Client: The target is the cytochrome c domain-containing protein from Rhodothalassium salexigens.

Target sequence: MKPRIMTTGLGLAAMIMAAMAGQDGLADARMTDQGGPVRAPETTFRQICTACHAERMAPDDMHARRTMAAPPMNLMSTLIRRKLGNDRQAFVDHVTGFTLAPTADRALAMPRAIRRFGLMPPIQEIDPTLTEADIEAVANWLYDHYDYEAERGALRDHERDHHRP

Starting nanobody, numbered sequentially: QVQLVETGGGLVQPGGSLKLSCAASGSIFDFLLMGWYRQAPGKQRELVATMIRDRIIKSEDSVKGRFTISRDNAKNTVYLQMNSLKPEDTAVYYCNALVRGPINTKYWGQGTQVTVSS

Predicted complex (target, then binder):
Amino acid sequence: MKPRIMTTGLGLAAMIMAAMAGQDGLADARMTDQGGPVRAPETTFRQICTACHAERMAPDDMHARRTMAAPPMNLMSTLIRRKLGNDRQAFVDHVTGFTLAPTADRALAMPRAIRRFGLMPPIQEIDPTLTEADIEAVANWLYDHYDYEAERGALRDHERDHHRP
Amino acid sequence: QVQLVETGGGLVQPGGSLKLSCAASGSIFDFLLMGWYRQAPGKQRELVATMIRDRIIKSEDSVKGRFTISRDNAKNTVYLQMNSLKPEDTAVYYCNALVRGPINTKYWGQGTQVTVSS
Repeated sequence: MKPRIMTTGLGLAAMIMAAMAGQDGLADARMTDQGGPVRAPETTFRQICTACHAERMAPDDMHARRTMAAPPMNLMSTLIRRKLGNDRQAFVDHVTGFTLAPTADRALAMPRAIRRFGLMPPIQEIDPTLTEADIEAVANWLYDHYDYEAERGALRDHERDHHRP
Repeated sequence: QVQLVETGGGLVQPGGSLKLSCAASGSIFDFLLMGWYRQAPGKQRELVATMIRDRIIKSEDSVKGRFTISRDNAKNTVYLQMNSLKPEDTAVYYCNALVRGPINTKYWGQGTQVTVSS
């Protein structure tokens, strides 16, 4: 059935675009489902990231050390910042991209950590409702959450404890 | 290889309860994530609930307060307790697991039918 009213056709095409979002030349990336509000990044960090990544290593808890699922986030964030020259945009781009699509060749973790923990899963396998914008917000929040200069000391102490003479 | 086997599905009246089980068979593995999905006829598969270790990560909003995910690590088994069942909960329920290894590998069960009908 073809529409026969030209003015209704223009309005109808706009209202049908969500249903026909496979059309060439249509930018359906602006659909409200994809552009909804960004989730609060601290909430996402605490609900999702800390399921595996301790916010900080518990120094005297041998059970926690043996049962860790992933590297502690204070050390991981600081290592990533150091490897990327302490540049916010580089940190955010790396964390966002790696979290959405982890691969071994893109990992910045120490080789020992990758052997022990494996690669993290793509974050959307954990929560399929997370968007790239949600993860970018978390990455920015992480960059600000840890005091880089203070955490560099903790990272050096951690590396010294695992350094071979 | 890991095999996941779901049990506990069936026919139940609205307001009733079922408990699904998903047992992993095979060698001992480090299960990083375990969860439940469902697929109703003519609909896309949707997440019901997942957990990492002992933490519940996500529960679908329509099942919050009614469905509870849990696991028994000694038996390599994840459960889904379903209470206050509604006709819209009718679906095939699939369990999945993410097994940690040199390459993390995701496994799916064959599914168990849950039918909620008056």

Consultant: All structures and binding effects here are computed, not measured.

Client: What do p.Ile52Leu and p.Arg53Tyr in CDR2 do, together with p.Leu98Met in CDR3?

Consultant: They are predicted to strengthen binding and become the baseline, the design that further replacements build on. Leu52 keeps the contacts with target Ala51, Cys52 and Ile126. Tyr53 adds target Cys52 to Ala69, and Met98 reaches target Glu125 as well as Pro121. Broader packing may help, but the pose also shifts, and no single replacement can take the credit.

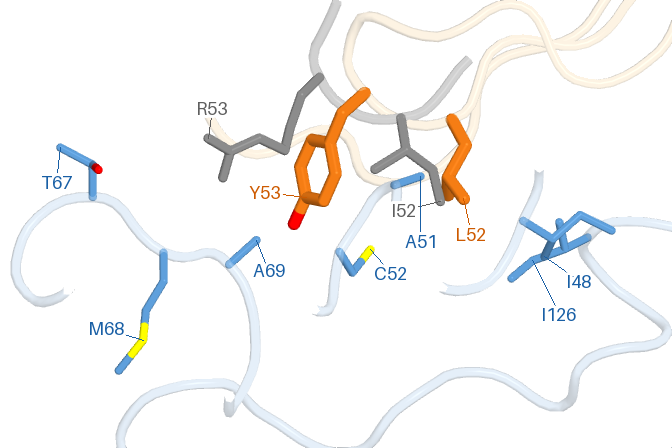
The p.Ile52Leu and p.Arg53Tyr replacements, old side chains gray and new orange, near target Ala51, Cys52 and Ala69 in blue. The close-ups each come from a single predicted structure, whose polar contacts are dashed; the text counts only contacts that most of the models share.

Client: What about p.Lys58Tyr in CDR2?

Consultant: This design is predicted to bind better and becomes the baseline. Lys58 touches target Thr129 but lies near the similarly charged Arg39, whereas tyrosine rests against the target loop at Asp127, Pro128 and Thr129. Less repulsion and a broad ring for packing plausibly both contribute.

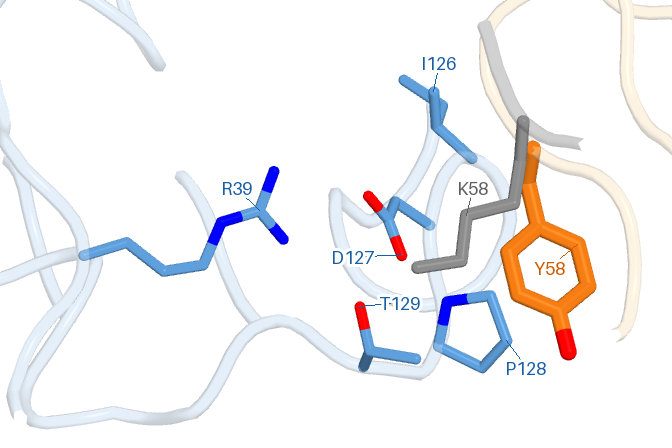
The p.Lys58Tyr replacement with target Arg39, Asp127, Pro128 and Thr129.

Client: And next door, p.Ile57Ser?

Consultant: Predicted binding is about the same, so the baseline stays. Isoleucine contacts target Ile48 and Ile126; serine keeps only Ile126 but hydrogen-bonds to its backbone. Binder Thr50 loses its own bond to that backbone, so gains and losses may cancel.

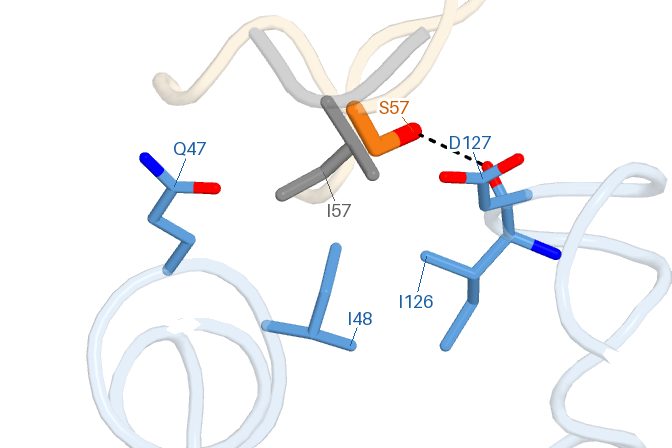
The p.Ile57Ser replacement beside target Ile48 and Ile126.

Client: How does p.Arg55Thr in CDR2 fare?

Consultant: It is predicted to weaken binding and is dropped. Arg55 hydrogen-bonds to target Thr50 and the backbone of Arg46 and Gln47, while leaning on Ala51. Threonine makes no lasting contact, probably because it is too short to reach.

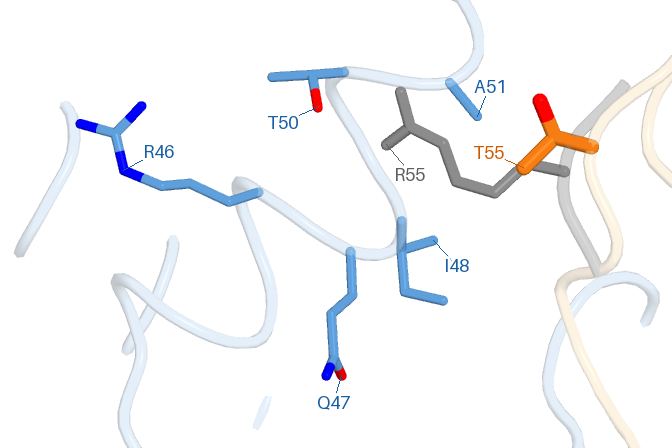
The p.Arg55Thr replacement with target Arg46, Gln47, Thr50 and Ala51.

Client: What happens with p.Asn104Gly in CDR3?

Consultant: The variant is predicted to bind worse, so Asn104 stays. Its hydrogen bond to the backbone of target Leu119 disappears with the side chain. Glycine may also make the binder's loop more flexible.

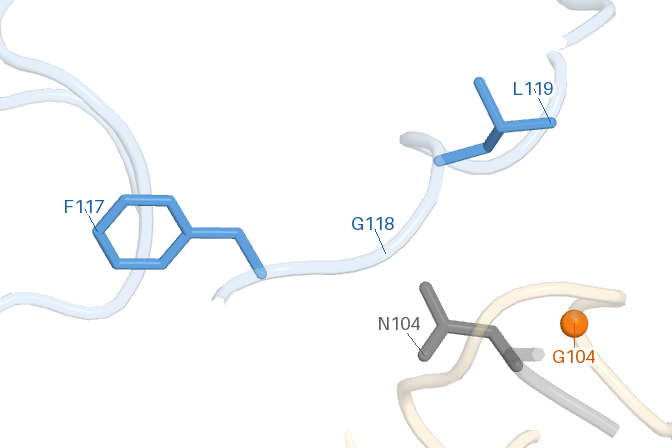
The p.Asn104Gly replacement near target Phe117, Gly118 and Leu119.

Client: And p.Leu33Phe in CDR1?

Consultant: Weaker binding is predicted, and leucine is retained. Leu33 touches target Pro121, Glu125 and Ile126, while phenylalanine misses Pro121. The larger, flat ring apparently suits this surface less well despite being hydrophobic.

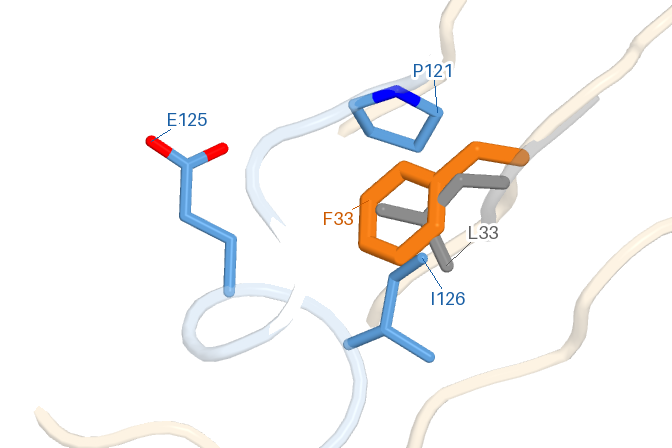
The p.Leu33Phe replacement with target Pro121, Glu125 and Ile126.

Client: The next round combines p.Tyr58Arg with p.Asn104Thr and p.Lys106Phe in CDR3. What follows?

Consultant: The combination is predicted to bind worse and is set aside. In a shifted pose, Arg58 only grazes the target loop that tyrosine covers. Thr104 loses the bond to target Leu119, and Phe106 touches target Glu125 without lysine's salt bridge. New backbone bonds to target Met6 and Thr8 seem not to compensate.

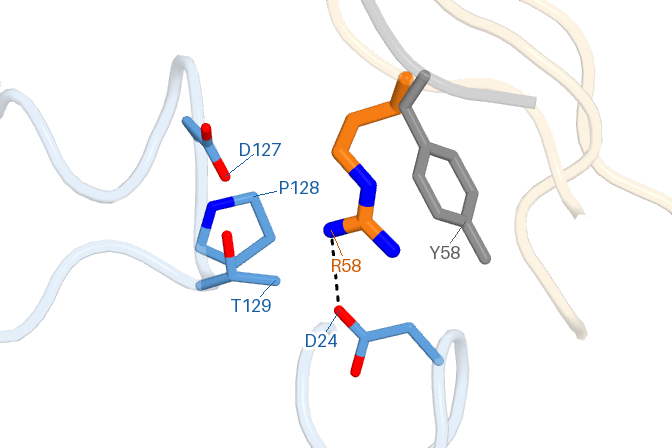
The p.Tyr58Arg replacement near target Asp127, Pro128 and Thr129, with the old binder laid onto the new pose.

Client: What of p.Leu52Ile, p.Arg55Lys and p.Tyr58Asn?

Consultant: Together they are predicted to weaken binding, so none is kept. Ile52 loses target Cys52. Lys55 preserves the bonds to target Arg46 and Thr50 but not Gln47. Asn58 hydrogen-bonds to target Asp127 but gives up Pro128 and Thr129. Any of these losses, or the accompanying change in pose, could matter.

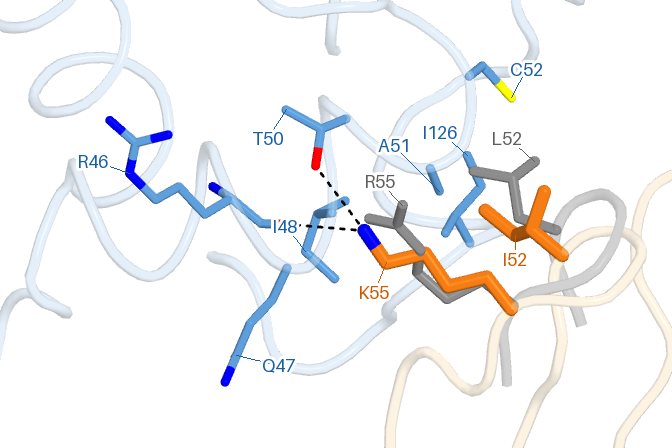
The p.Arg55Lys and p.Leu52Ile replacements with target Arg46, Gln47, Thr50 and Cys52.

Client: How about p.Ile57Tyr?

Consultant: Predicted binding is essentially unchanged, and the baseline stands. Tyrosine gives up isoleucine's contacts with target Ile48 and Ile126, but the pose adjusts and binder Ile56 takes them over, which may offset the loss.

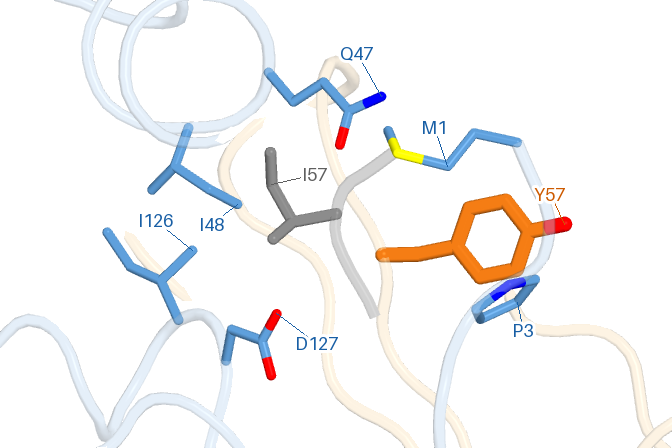
The p.Ile57Tyr replacement near target Gln47, Ile48 and Ile126.

Client: And p.Arg55Asn and p.Tyr58Leu, with p.Arg100Tyr in CDR3?

Consultant: This design is predicted to bind far worse and is discarded. It replaces Arg55, with its hydrogen bonds, Tyr58, with its loop packing, and Arg100, which bonds to the backbone of target Ala69. The variant cannot be placed reliably on the target, so there are no new contacts to interpret.

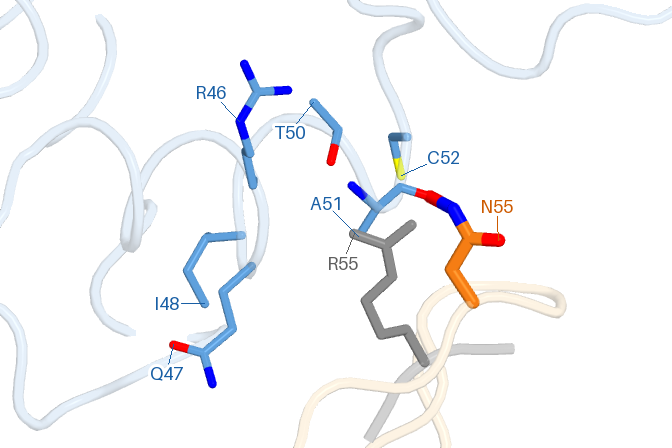
The p.Arg55Asn replacement with target Arg46, Gln47, Thr50 and Ala51.

Client: What do p.Tyr53His, p.Arg55Ile and p.Tyr58Phe give?

Consultant: They are predicted to weaken binding greatly, leaving the baseline in place. The pose moves, His53 loses target Cys52, and Phe58 loses target Thr129. Ile55 still touches target Ala51, but its side chain cannot hydrogen-bond. That echoes the threonine result at this position, although its share here is not isolated.

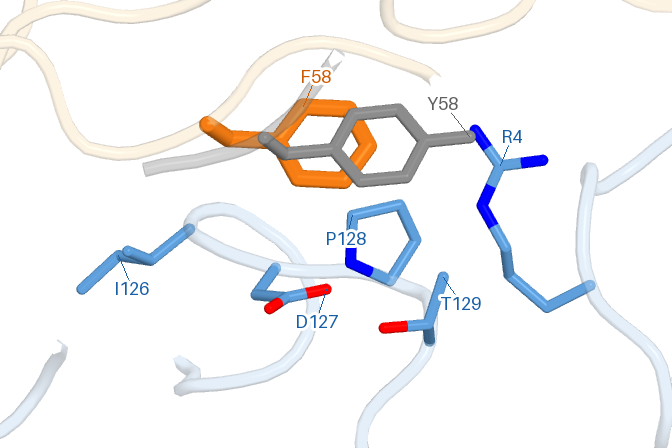
The p.Tyr58Phe replacement beside target Asp127, Pro128 and Thr129.

Client: Within CDR3, what about p.Met98Lys, p.Ile103Pro and p.Lys106His?

Consultant: Much worse binding is predicted, and all are dropped. Lys98 keeps methionine's contact with target Pro121 and gains a salt bridge to Glu125, while His106 loses the existing bridge. Neither residue at binder position 103 holds a steady contact. The contacts do not explain so large a decline; proline might distort the loop.

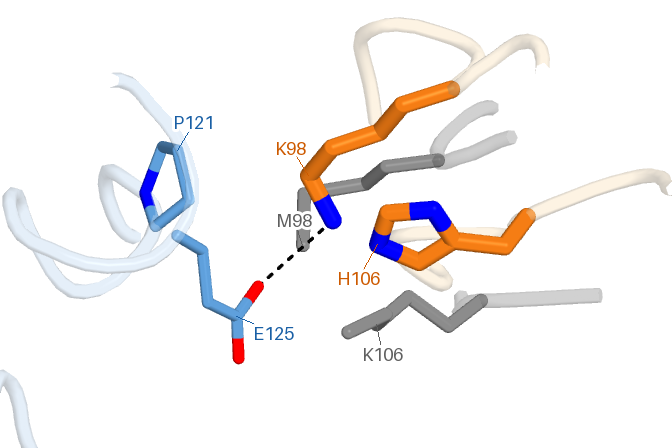
The p.Met98Lys and p.Lys106His replacements with target Pro121 and Glu125.

Client: How does p.Leu33Ile do with p.Thr50Ile and p.Tyr53Pro in CDR2?

Consultant: The set is predicted to bind far worse and is not adopted. In an altered pose, Ile33 retains only target Ile126, and Pro53 has no stable contact. Binder Ile50 touches target Pro128 but lacks threonine's hydroxyl and its bond to the Ile126 backbone. The cost may be spread over several sites.

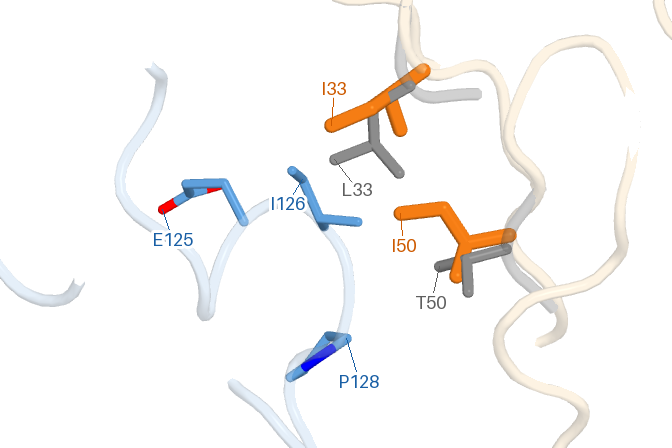
The p.Leu33Ile and p.Thr50Ile replacements near target Glu125, Ile126 and Pro128, with the old binder laid onto the new pose.

Client: What does p.Ile57Pro do?

Consultant: It is predicted to strengthen binding and joins the baseline. Proline makes no persistent contact itself, but the pose shifts and binder Ile56 settles against target Ile48, Ala51 and Ile126. Tyrosine at 57 also brings Ile56 in, without Ala51 and without a gain. Proline's restricted backbone may therefore position its neighbor more favorably.

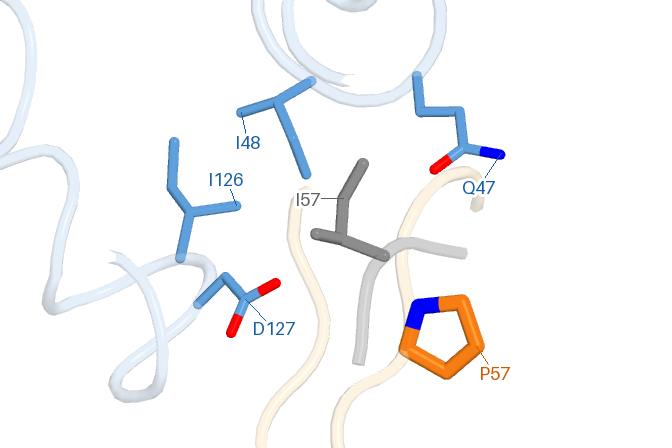
The p.Ile57Pro replacement near target Gln47, Ile48 and Ile126.

Client: And p.Tyr58Gln?

Consultant: That is predicted to weaken binding sharply, so Tyr58 stays. In this baseline the ring lies against target Pro128 and Thr129, while the glutamine variant has no dependable pose. As a lone replacement, it suggests that this packing matters considerably.

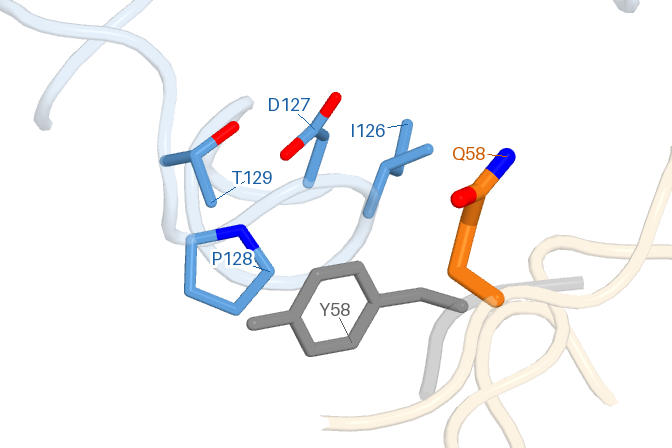
The p.Tyr58Gln replacement near target Pro128 and Thr129, with the variant laid onto the earlier design's pose.

Client: What comes of p.Leu32Arg in CDR1, plus p.Leu52Ile and p.Tyr53Asp?

Consultant: The variant is predicted to bind worse and is not kept. As the pose shifts, Arg32 trades leucine's packing against target Pro121 for contact with Ala69 and bonds to the Thr67 and Met68 backbone. Binder residue 52 moves from target Ile126 to Ala51 and Cys52, while Asp53 loses tyrosine's contact with that cysteine. The new bonds may not repay the lost nonpolar packing.

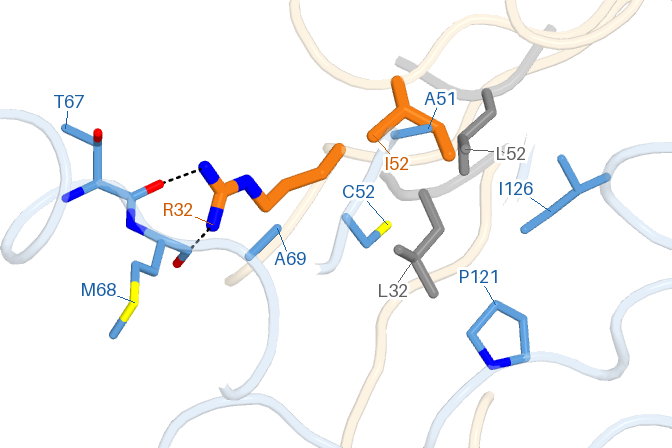
The p.Leu32Arg and p.Leu52Ile replacements with target Cys52, Thr67, Met68, Pro121 and Ile126.

Client: How about p.Leu52Tyr alone?

Consultant: Far weaker binding is predicted, so leucine remains. Tyrosine keeps target Ile126 and adds Ala51 and Cys52, so the contacts do not account for the result. Crowding or a poorly accommodated hydroxyl is possible.

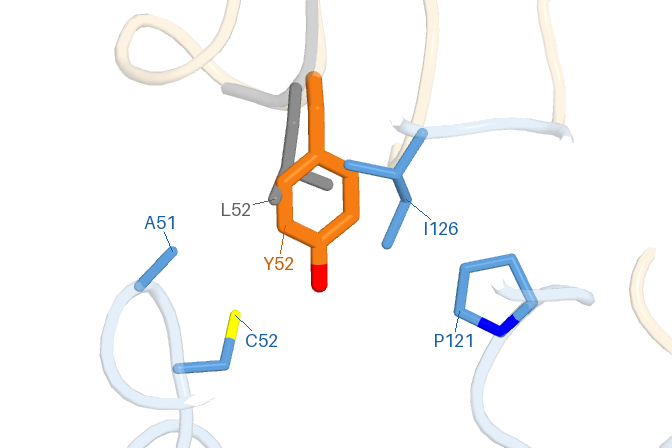
The p.Leu52Tyr replacement among target Ala51, Cys52 and Ile126.

Client: And p.Leu33Ile, p.Leu52Val and p.Arg100His?

Consultant: This combination is predicted to bind much worse, and the baseline holds. Ile33 loses target Ile126, which Val52 still touches. His100 keeps the backbone bond to target Phe117 and adds contact with Gly118, but loses the bond to Ala69. Altered branching and shorter reach could both contribute.

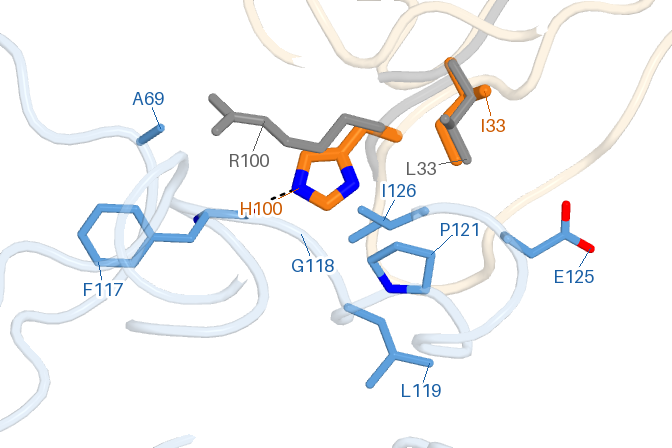
The p.Arg100His and p.Leu33Ile replacements with target Ala69, Phe117, Glu125 and Ile126.

Client: Which design is best overall?

Consultant: The one carrying p.Ile52Leu, p.Arg53Tyr, p.Ile57Pro, p.Lys58Tyr and p.Leu98Met. It is predicted to bind far better than the starting nanobody, with a confidently modelled interface.

Its sequence: QVQLVETGGGLVQPGGSLKLSCAASGSIFDFLLMGWYRQAPGKQRELVATMLYDRIPYSEDSVKGRFTISRDNAKNTVYLQMNSLKPEDTAVYYCNAMVRGPINTKYWGQGTQVTVSS

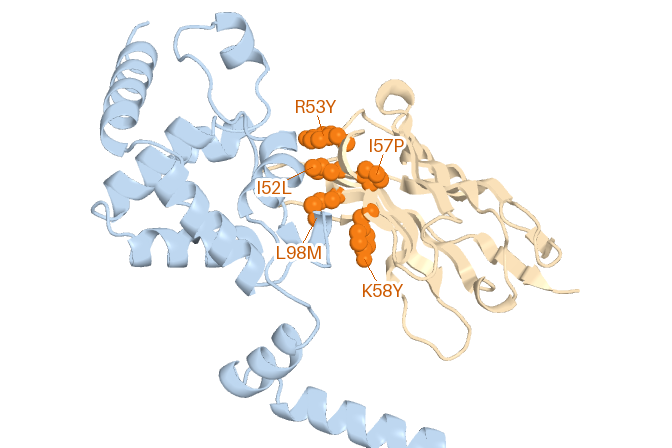
The whole final complex, target pale blue and binder pale orange, with side chains that differ from the start as orange spheres.

Client: So what does this target want from a binder?

Consultant: The predictions favor nonpolar packing around target Pro121 and Ile126, supplied by binder Leu32, Leu33, Leu52, Ile56 and Met98, with Tyr53 against target Cys52. Single replacements support tyrosine at 58, against target Pro128 and Thr129, and proline at 57, apparently for loop shape.

They also favor hydrogen-bond donors that reach the target's backbone: binder Arg55 to Ala51, Arg100 to Ala69 and Phe117, and Asn104 to Leu119 and Met120. Binder Lys106 supplies a positive charge for target Glu125. The preferences at binder positions 32, 53, 98, 100 and 106 are less certain, because these change only in combinations.

The predictions argue against shortening Arg55, removing the Asn104 side chain, swapping Tyr58 for a flexible polar residue, or putting aromatic rings in place of Leu33 or Leu52. Extra contacts alone do not ensure better predicted binding.